The starting design was a minibinder of 69 residues, two helices joined by a short loop, modelled against RNA polymerase sigma-E factor from Bacillota. Every pose and every ranking described here came from computation; nothing was measured at the bench, and whether any of these designs binds remains unknown.

Target sequence: MTYIGESEPLPPPLNQEEEEYLLSRLHTGDQEIRSMLIERNLRLVVYIARKFENVGVNIEDLVSIGTIGLIKAVNTFDLEKKIKLVTYASRCIENEILMFLRRNSKVRAEVSFDEPLNID

Starting design: QELTIEELTIRIAQLAIDIAFLERFLRDIDDDDGDGEFDDLRAQIRENIRADRRATRRAIRARRRRERQ

Co-folded model of the target and the binder:
Amino acid sequence: MTYIGESEPLPPPLNQEEEEYLLSRLHTGDQEIRSMLIERNLRLVVYIARKFENVGVNIEDLVSIGTIGLIKAVNTFDLEKKIKLVTYASRCIENEILMFLRRNSKVRAEVSFDEPLNID
Amino acid sequence: QELTIEELTIRIAQLAIDIAFLERFLRDIDDDDGDGEFDDLRAQIRENIRADRRATRRAIRARRRRERQ
């Protein structure tokens, strides 16, 4: 898989016990908890970003954009909704990439729709 | 504290939707990743599905108990 940097592999995903612990403490605003949730989900970002690599944006930029989506997912995750972080984050990552691509197409756009992204 | 029968029914439906999403996600990874590049992600998804299935069984048992009350 693509690494962040040539010699440094991505951190492994969280197991269920680790994830439950970190998510239960997310409300405290602890920056270390947020950083771990983000860093331990970077494989998810890379996987989703690769689905867009044929659109003329290099993979490193797509991963950076997708990471913004993951950060937003961690910042807005609602433990009470009984949905897995992977599920919620997947939608946020994909949405962030799609919004970026939509903005890039705006210059040459045939903008004929009044269909803004209204999911948040 | 203790969920009502209606709340438990909604919870079971939510879990079913989440499981369906995760199962499709897992199938997509299996189709895309013949080289094993995403084995860790695949394992994570499987673990999340198992957790959701356990939560579903617990919710079904809890609903049965409330129906007897």

In the modelled complex, both helices of the binder lay against the target. Along helix 1 of the binder, R11 lay against the target's K82, D18 packed on I83 and T87 and hydrogen-bonded to T87, and F21 covered T87 and S90. Further along, F25 packed on the target's L44 and Y47, I29 packed on Y47, and D32 combined a hydrogen bond to Y47 with a salt bridge to K51. In the binder's loop, E37 formed a salt bridge with R50 and F38 packed on Y47. Helix 2 of the binder added D40 (on P13, with a salt bridge to R43), L41 (on L44 and Y47), Q44 (on P13 and V86, with a hydrogen bond to N41), I45 (on V86), E47 and N48 (both at Q16, with N48 also on K84), and D52 (on K84). The target thus offered apolar and aromatic patches bordered by many basic side chains. Each variant below was compared with the template, the best design up to that point.

Once R11->Q and F38->R were introduced together, the interaction between this binder and the target was predicted to weaken greatly, so the template was kept. In the template, helix 1 residue R11 packed on the target's K82 and loop residue F38 packed on Y47. Neither replacement was placed with any confidence. Arginine gave up the aromatic ring at 38, a probable liability against Y47, but the pair did not show which swap did the harm.

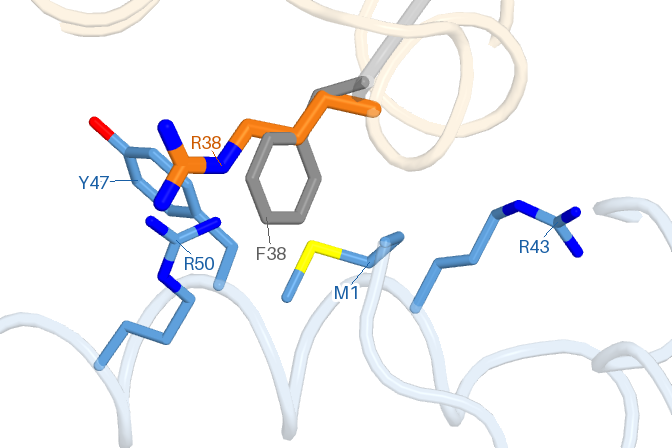
Close-up of F38->R laid onto the earlier pose, with the old side chain in gray, the new one in orange and target residues M1, R43, Y47 and R50 in blue. Throughout, dashed lines are the polar contacts of just the one model drawn; only those that persist from model to model count as bonds in the text.

The next variant carried I29->W and E37->M, and it was predicted to underperform the template by a wide margin; the template stayed. I29, on helix 1 of the binder, had packed on the target's Y47, while E37, in the loop, had held a salt bridge with R50. The model gave no trustworthy placement for either new side chain. Tryptophan is much larger than isoleucine and may not have fitted there, though the loss of charge at 37 came with it and the two effects could not be separated.

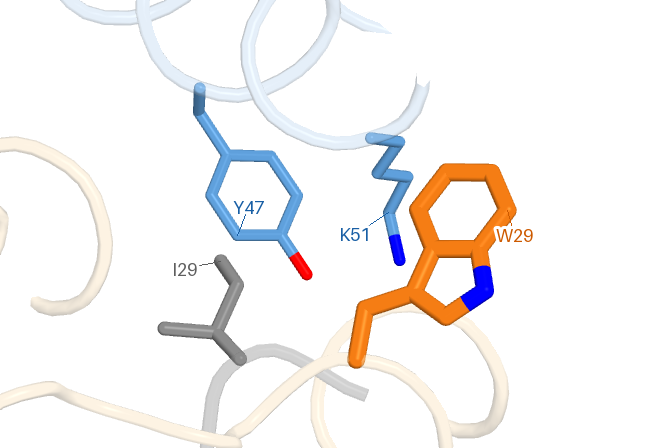
Close-up of I29->W laid onto the earlier pose, beside target residues Y47 and K51.

It seems that F38->D, placed alone in the template, was strongly unfavorable to predicted binding, and it was not carried forward. This was a single swap, so the predicted loss belonged to position 38 itself. The loop phenylalanine had packed on the target's Y47; with aspartate, the modelled complex lost its confident arrangement. A small charged side chain cannot supply the apolar, aromatic surface that phenylalanine had offered to Y47, which is the likely reason.

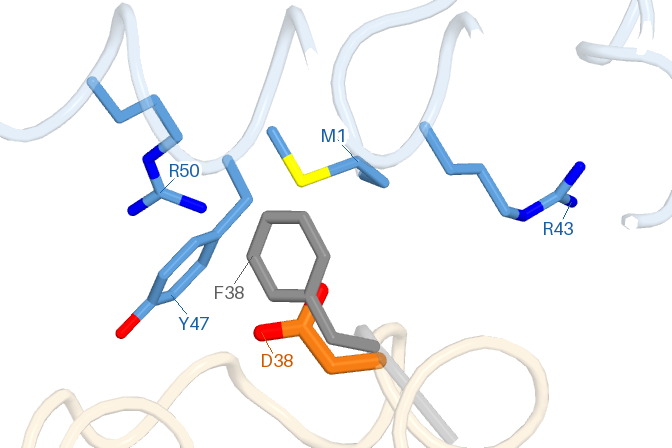
Close-up of F38->D laid onto the earlier pose, with target residues M1, R43, Y47 and R50.

What D32->T and F38->Q did together to predicted binding was to weaken it severely, and the template remained in place. D32, near the end of helix 1, had hydrogen-bonded to the target's Y47 and formed a salt bridge with K51. F38 had packed on Y47. Neither new residue could be positioned reliably. Threonine carries no charge to pair with K51 and glutamine has no ring to set against Y47, so either swap may have contributed.

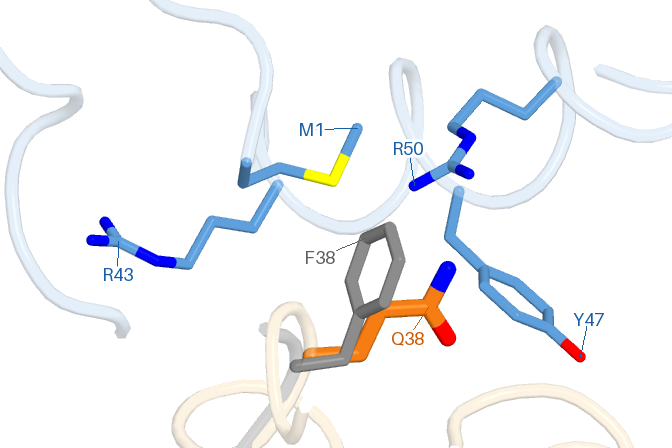
Close-up of F38->Q laid onto the earlier pose, with target residues M1, R43, Y47 and R50.

E37->D with N48->Q made a worse binder by prediction, a plain loss rather than a severe one, and the template was retained. E37 had formed a salt bridge with the target's R50 from the loop; N48, on helix 2, had hydrogen-bonded to Q16 and packed on K84. Both swaps kept the chemical group and altered only the side-chain length, by one carbon. Even so, neither residue was modelled with confidence, and the contacts did not reveal which change mattered.

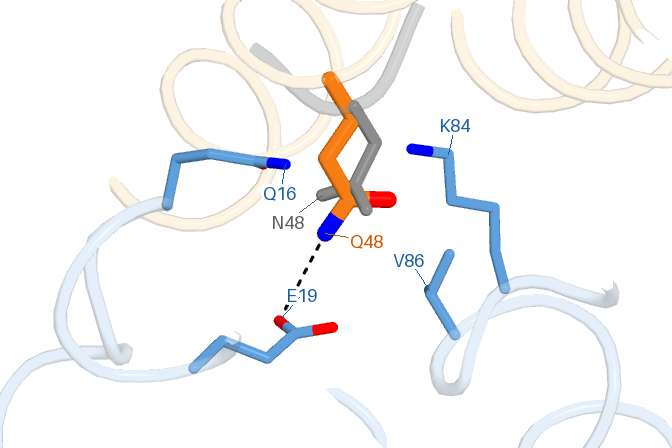
Close-up of N48->Q, with target residues Q16, E19, K84 and V86.

If this binder was edited by F21->L and I45->R, it was expected to bind the target far less strongly, and the template was left unchanged. F21, on helix 1, had packed on the target's T87 and S90, while I45, on helix 2, had packed on V86. The new side chains had no dependable pose. Arginine brings a positive charge to a spot where an apolar side chain had met valine, a plausible cause, although the leucine at 21 was not tested separately.

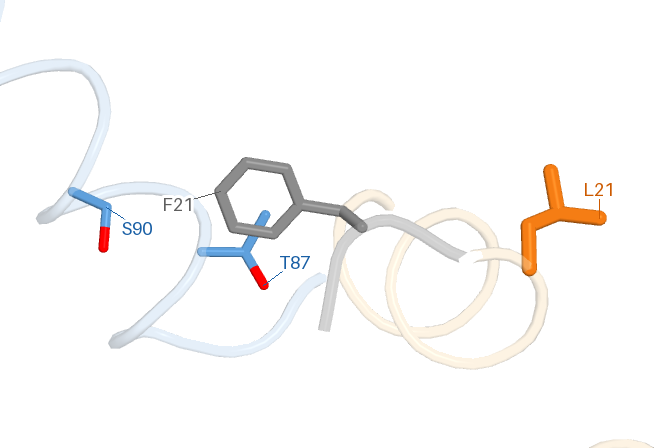
Close-up of F21->L laid onto the earlier pose, with target residues T87 and S90.

Once D32->I was introduced by itself, the interaction was predicted to weaken greatly, and the swap was dropped. Here the loss could be assigned to position 32 of the binder. The aspartate had hydrogen-bonded to the target's Y47 and paired its charge with K51. Isoleucine can do neither through its side chain, which probably explains why the prediction no longer settled on a confident complex.

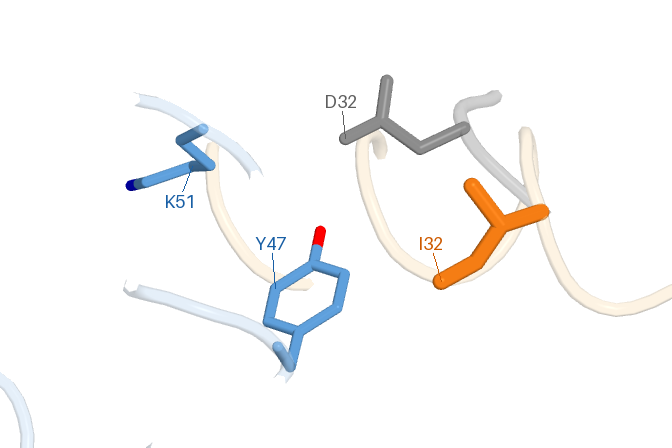
Close-up of D32->I, with target residues Y47 and K51.

Assessed on its own, Q14->A gave a binder predicted to outperform the template, a plain improvement, and it became the new template. Position 14 lies on helix 1, where the glutamine had made only a marginal approach to the target's K81; alanine did the same. Elsewhere, A51 on helix 2 of the binder now packed on the target's Q16. That small gain accompanied the better ranking, but the contacts gave no firm reason for it.

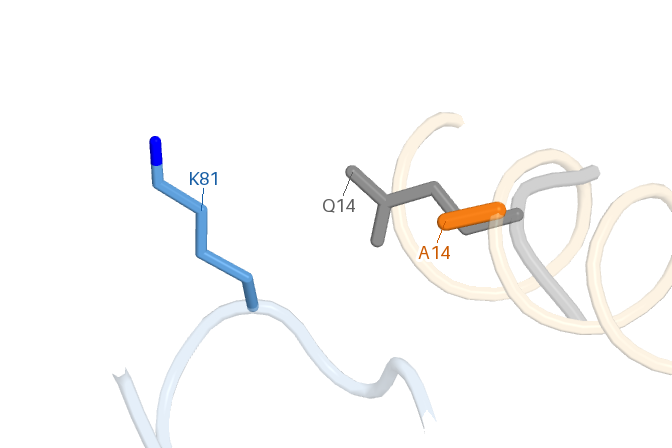
Close-up of Q14->A, with target residue K81.

It seems that E47->R, when placed in this template, was unfavorable to predicted binding, by a plain margin, and it was not kept. E47, on helix 2, had packed on the target's N15 and Q16, and its side chain had hydrogen-bonded to the backbone of Q16. The arginine instead hydrogen-bonded to the backbone of L14, and the packing of the binder's A51 on Q16 disappeared. One new hydrogen bond probably did not compensate for the packing that was lost around N15 and Q16.

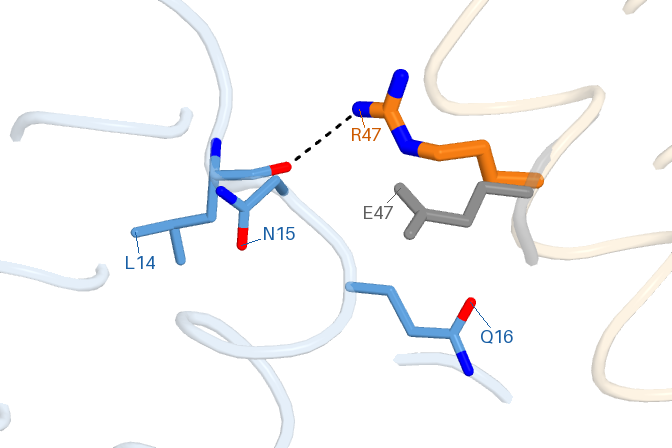
Close-up of E47->R, with target residues L14, N15 and Q16.

What F38->N and R68->Q did to predicted binding was to weaken it severely; the template was unchanged. The loop phenylalanine now packed on both V46 and Y47 of the target, whereas R68, near the end of helix 2, had no steady contact with the target. With both swaps in place the pose became unreliable. Asparagine is small and polar where an aromatic ring had been buried against V46 and Y47, so position 38 is the likelier source of the loss, though the pair was not split.

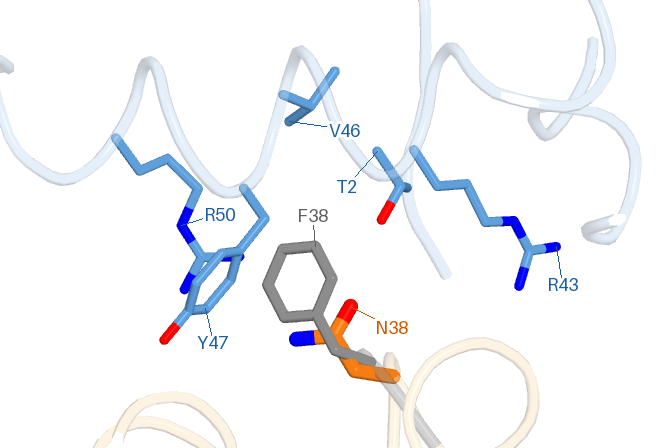
Close-up of F38->N, with target residues T2, R43, V46, Y47 and R50.

R11->E with N48->Y made a much worse binder by prediction, and the template stood. This variant did keep a readable interface. R11 had packed on the target's K82 despite their like charges, and E11 made no steady contact at all. Y48 gained a hydrogen bond to E19 and packed on E19, K84 and V86, where N48 had packed on K84 alone. The binder's D18 lost its packing on I83 and T87 and its hydrogen bond to the backbone of K84, forming a salt bridge with K84 instead; D52 also formed a salt bridge with K84, and Q44 hydrogen-bonded to the backbone of L14. The new contacts evidently did not offset the rest, and the disturbance around D18 is one possible reason.

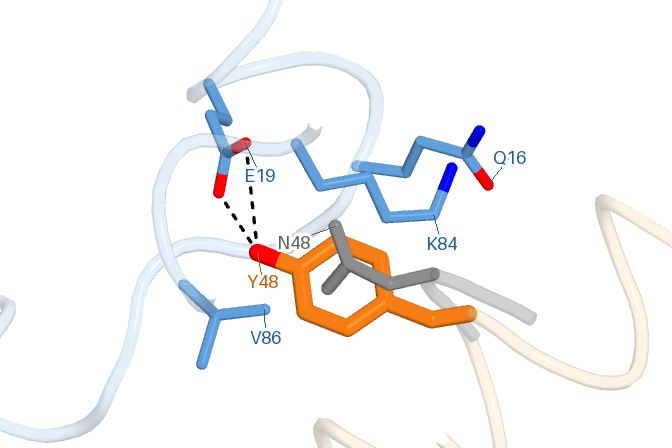
Close-up of N48->Y, with target residues Q16, E19, K84 and V86.

If this binder was edited by D28->Y and I45->M, it was expected to bind the target far less strongly, and neither swap was carried forward. D28, on helix 1, had made a hydrogen bond to the target's Y47 through its own backbone, and I45, on helix 2, had packed on V86. No reliable placement emerged for either replacement. Methionine is still apolar, so the contacts alone did not explain so large a loss, nor did they show which swap caused it.

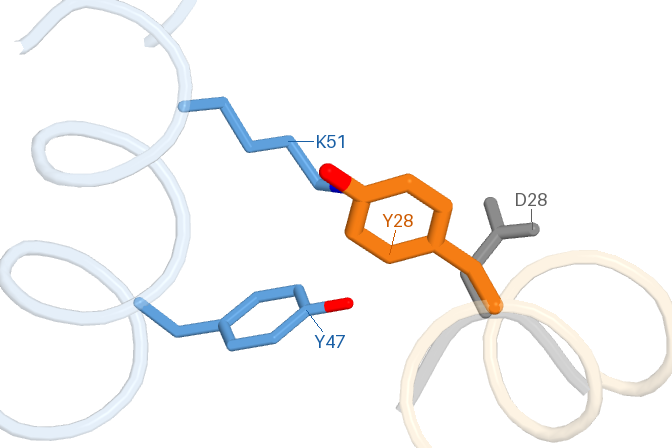
Close-up of D28->Y laid onto the earlier pose, with target residues Y47 and K51.

Once D18->K and F21->Y were introduced, the interaction was predicted to weaken greatly, and the template was kept. D18 had packed on the target's I83, K84 and T87 and had hydrogen-bonded to T87 and to the backbone of K84; F21 had packed on T87 and S90. The model placed neither new side chain with confidence. Lysine reverses the charge beside a target segment that contains K82 and K84, so repulsion there is a reasonable suspicion, but the tyrosine was present too.

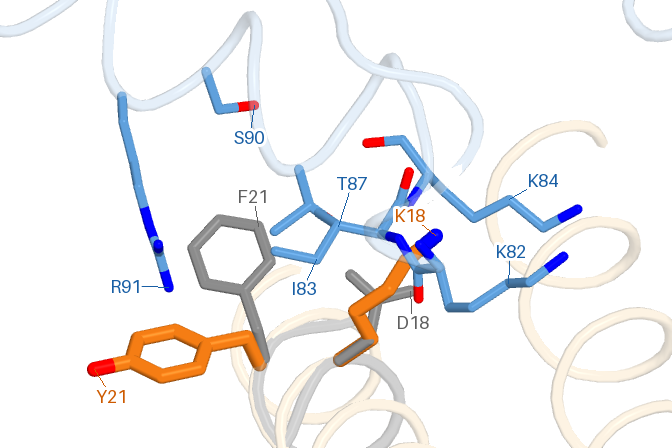
Close-up of D18->K and F21->Y laid onto the earlier pose, with target residues K82, I83, K84, T87, S90 and R91.

The variant with D18->I and D32->Q was assessed next and was predicted to underperform the template heavily; the template did not change. Both aspartates lie on helix 1 of the binder. D18 had served T87 and the backbone of K84, while D32 had hydrogen-bonded to the target's Y47 and formed a salt bridge with K51. The replacements removed two negative charges facing a basic surface, and no confident pose survived. Which loss counted for more was left open.

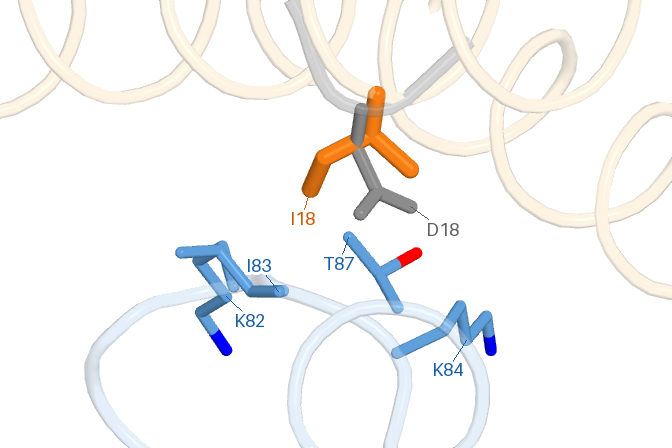
Close-up of D18->I laid onto the earlier pose, with target residues K82, I83, K84 and T87.

It seems that I17->E and I29->L, placed together in the template, were strongly favorable to predicted binding, and the pair defined a new template. Position 17, on helix 1, had no steady contact with the target before or after. L29 reproduced what I29 had done, packing on the target's Y47 and hydrogen-bonding to it through the binder's backbone. The large gain was therefore not explained by the listed contacts, and it could not be credited to either swap alone.

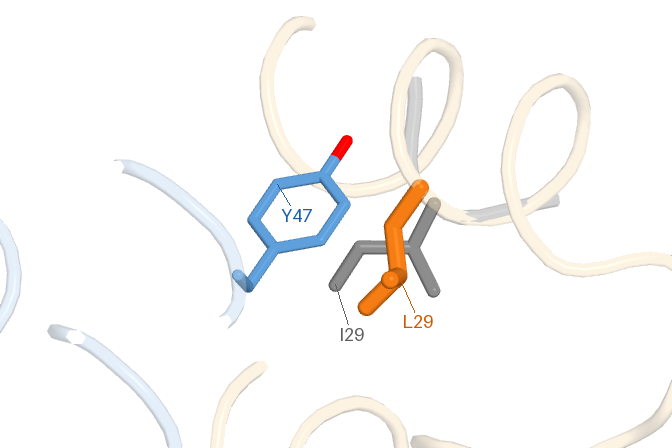
Close-up of I29->L, with target residue Y47.

What F21->Y and G34->P did to predicted binding was to strengthen it, by a plain margin, and both were carried into the new template. Y21 kept the packing of F21 on the target's T87 and S90 and extended it to R91. P34, in the loop, touched the target no more than G34 had. The binder's D28 lost its backbone hydrogen bond to Y47 and its salt bridge with K51, yet the ranking still rose. The added packing on R91 may have helped, but the proline was never tested apart from it.

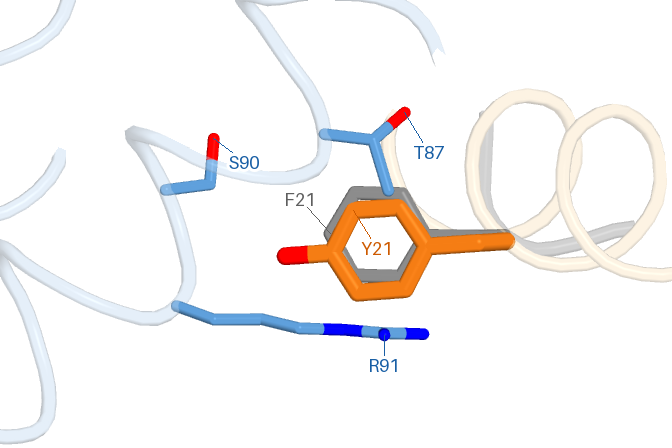
Close-up of F21->Y, with target residues T87, S90 and R91.

R11->Q with E37->Y brought no clear change in predicted binding, and the template was retained. Q11 still packed on the target's K82, now without a like charge beside it. Y37 gave up the salt bridge with R50 for marginal contact with T2 and R50. Elsewhere in the binder, L15 began to pack on K82, and N48 took over packing on V86 as Q44 lost it. These small gains and losses may simply have balanced.

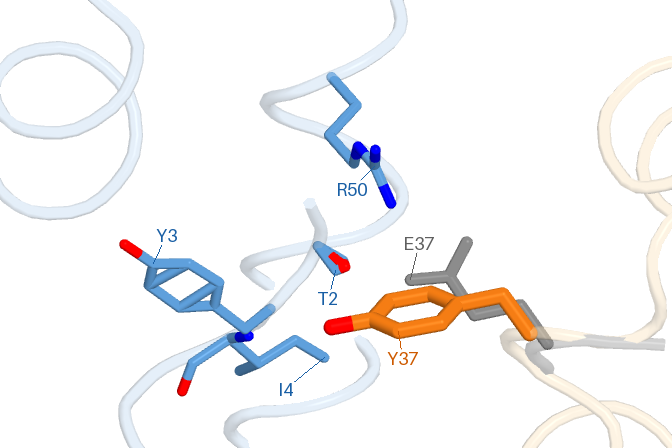
Close-up of E37->Y, with target residues T2, Y3, I4 and R50.

If this binder was edited by E37->N and R54->Y, it was expected to bind the target about as strongly as before, so the template again stayed. N37 lost the salt bridge with the target's R50 and had only a fleeting contact with M1. Position 54, on helix 2, had no steady contact with the target as arginine or as tyrosine. The salt bridge at 37 therefore seemed dispensable in this template, unless the other swap masked a small cost.

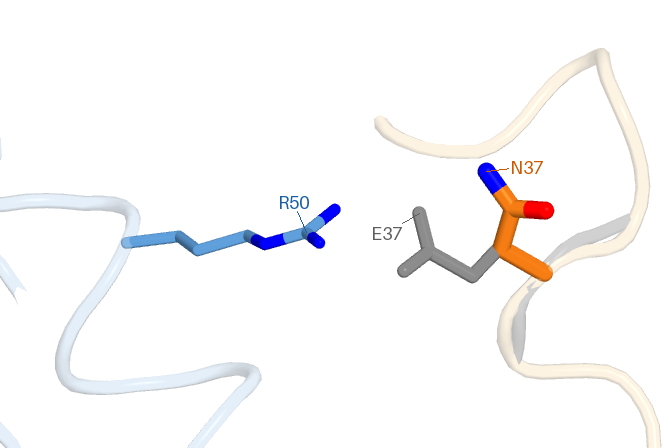
Close-up of E37->N, with target residue R50.

Once D18->M and F38->E were introduced, the interaction was predicted to weaken greatly, and the template was not replaced. D18 had packed on the target's I83 and T87 and hydrogen-bonded to T87 and to the backbone of K84. F38 had packed on V46, Y47 and R50. Methionine lacks the charge and polarity of aspartate, and glutamate lacks the ring of phenylalanine. Neither was modelled reliably, and the pair left their separate shares unknown.

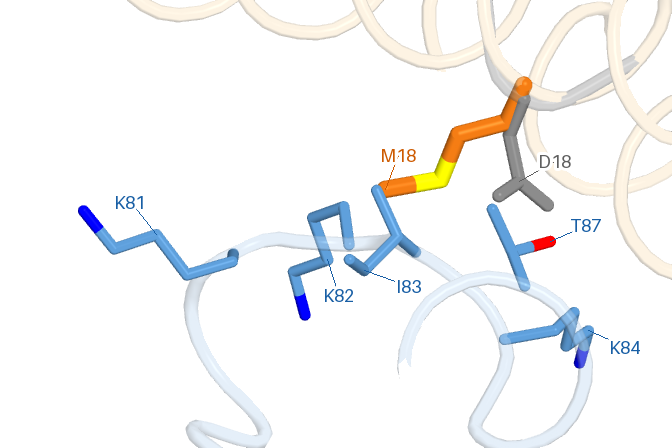
Close-up of D18->M laid onto the earlier pose, with target residues K81, K82, I83, K84 and T87.

The best design overall was therefore the template carrying Q14->A, I17->E, F21->Y, I29->L and G34->P, which was predicted to be far better than the start.

Best design: QELTIEELTIRIAALAEDIAYLERFLRDLDDDDPDGEFDDLRAQIRENIRADRRATRRAIRARRRRERQ

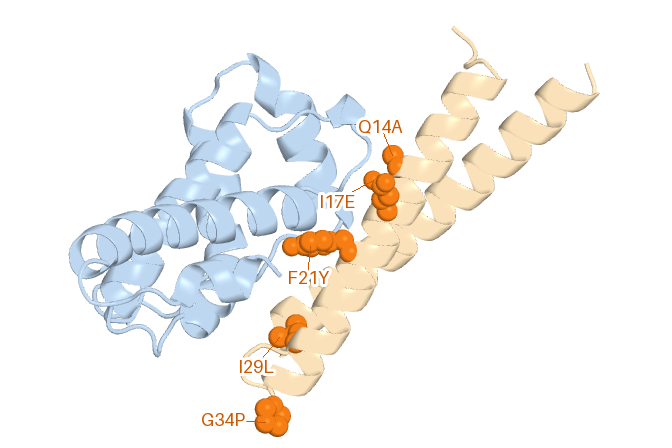
The whole complex of the best design, target in pale blue and binder in pale orange, with the side chains that differ from the start as orange spheres.

Taken together, the predictions favor a binder that sets apolar and aromatic side chains against the target's L44, V46, Y47 and V86 and places acids near its basic residues. Position 38 called most clearly for phenylalanine: aspartate alone was heavily penalized, and arginine, glutamine, asparagine and glutamate all appeared in variants that fell just as far. Position 32 favored aspartate, since isoleucine alone brought a large loss, and threonine and glutamine fared no better in company. Aspartate also looked right at 18, facing T87 and the K84 backbone, although lysine, isoleucine and methionine were only ever tried alongside other swaps.

At 29, leucine is the predicted choice and tryptophan a risk, both judged from pairs. At 21 an aromatic side chain is favored; tyrosine belonged to one failed pair and one successful one, which points suspicion in the failure toward D18->K. Isoleucine at 45 is best left against V86, as both pairs that changed it failed. Glutamate at 47 is preferred to arginine, on the evidence of a single swap, and asparagine at 48 remains the safer choice, with less certainty.

Other positions appeared more forgiving. Glutamine at 11 was tolerated in one pair, whereas glutamate was part of a poor one. Position 37 accepted tyrosine or asparagine without a clear change, despite losing its salt bridge with R50. Alanine at 14 was favorable by itself, while the benefits seen with glutamate at 17 and proline at 34 remain tied to their partners. Above all, the predictions advise against polar or charged replacements for F38 and against removing the acid at 32.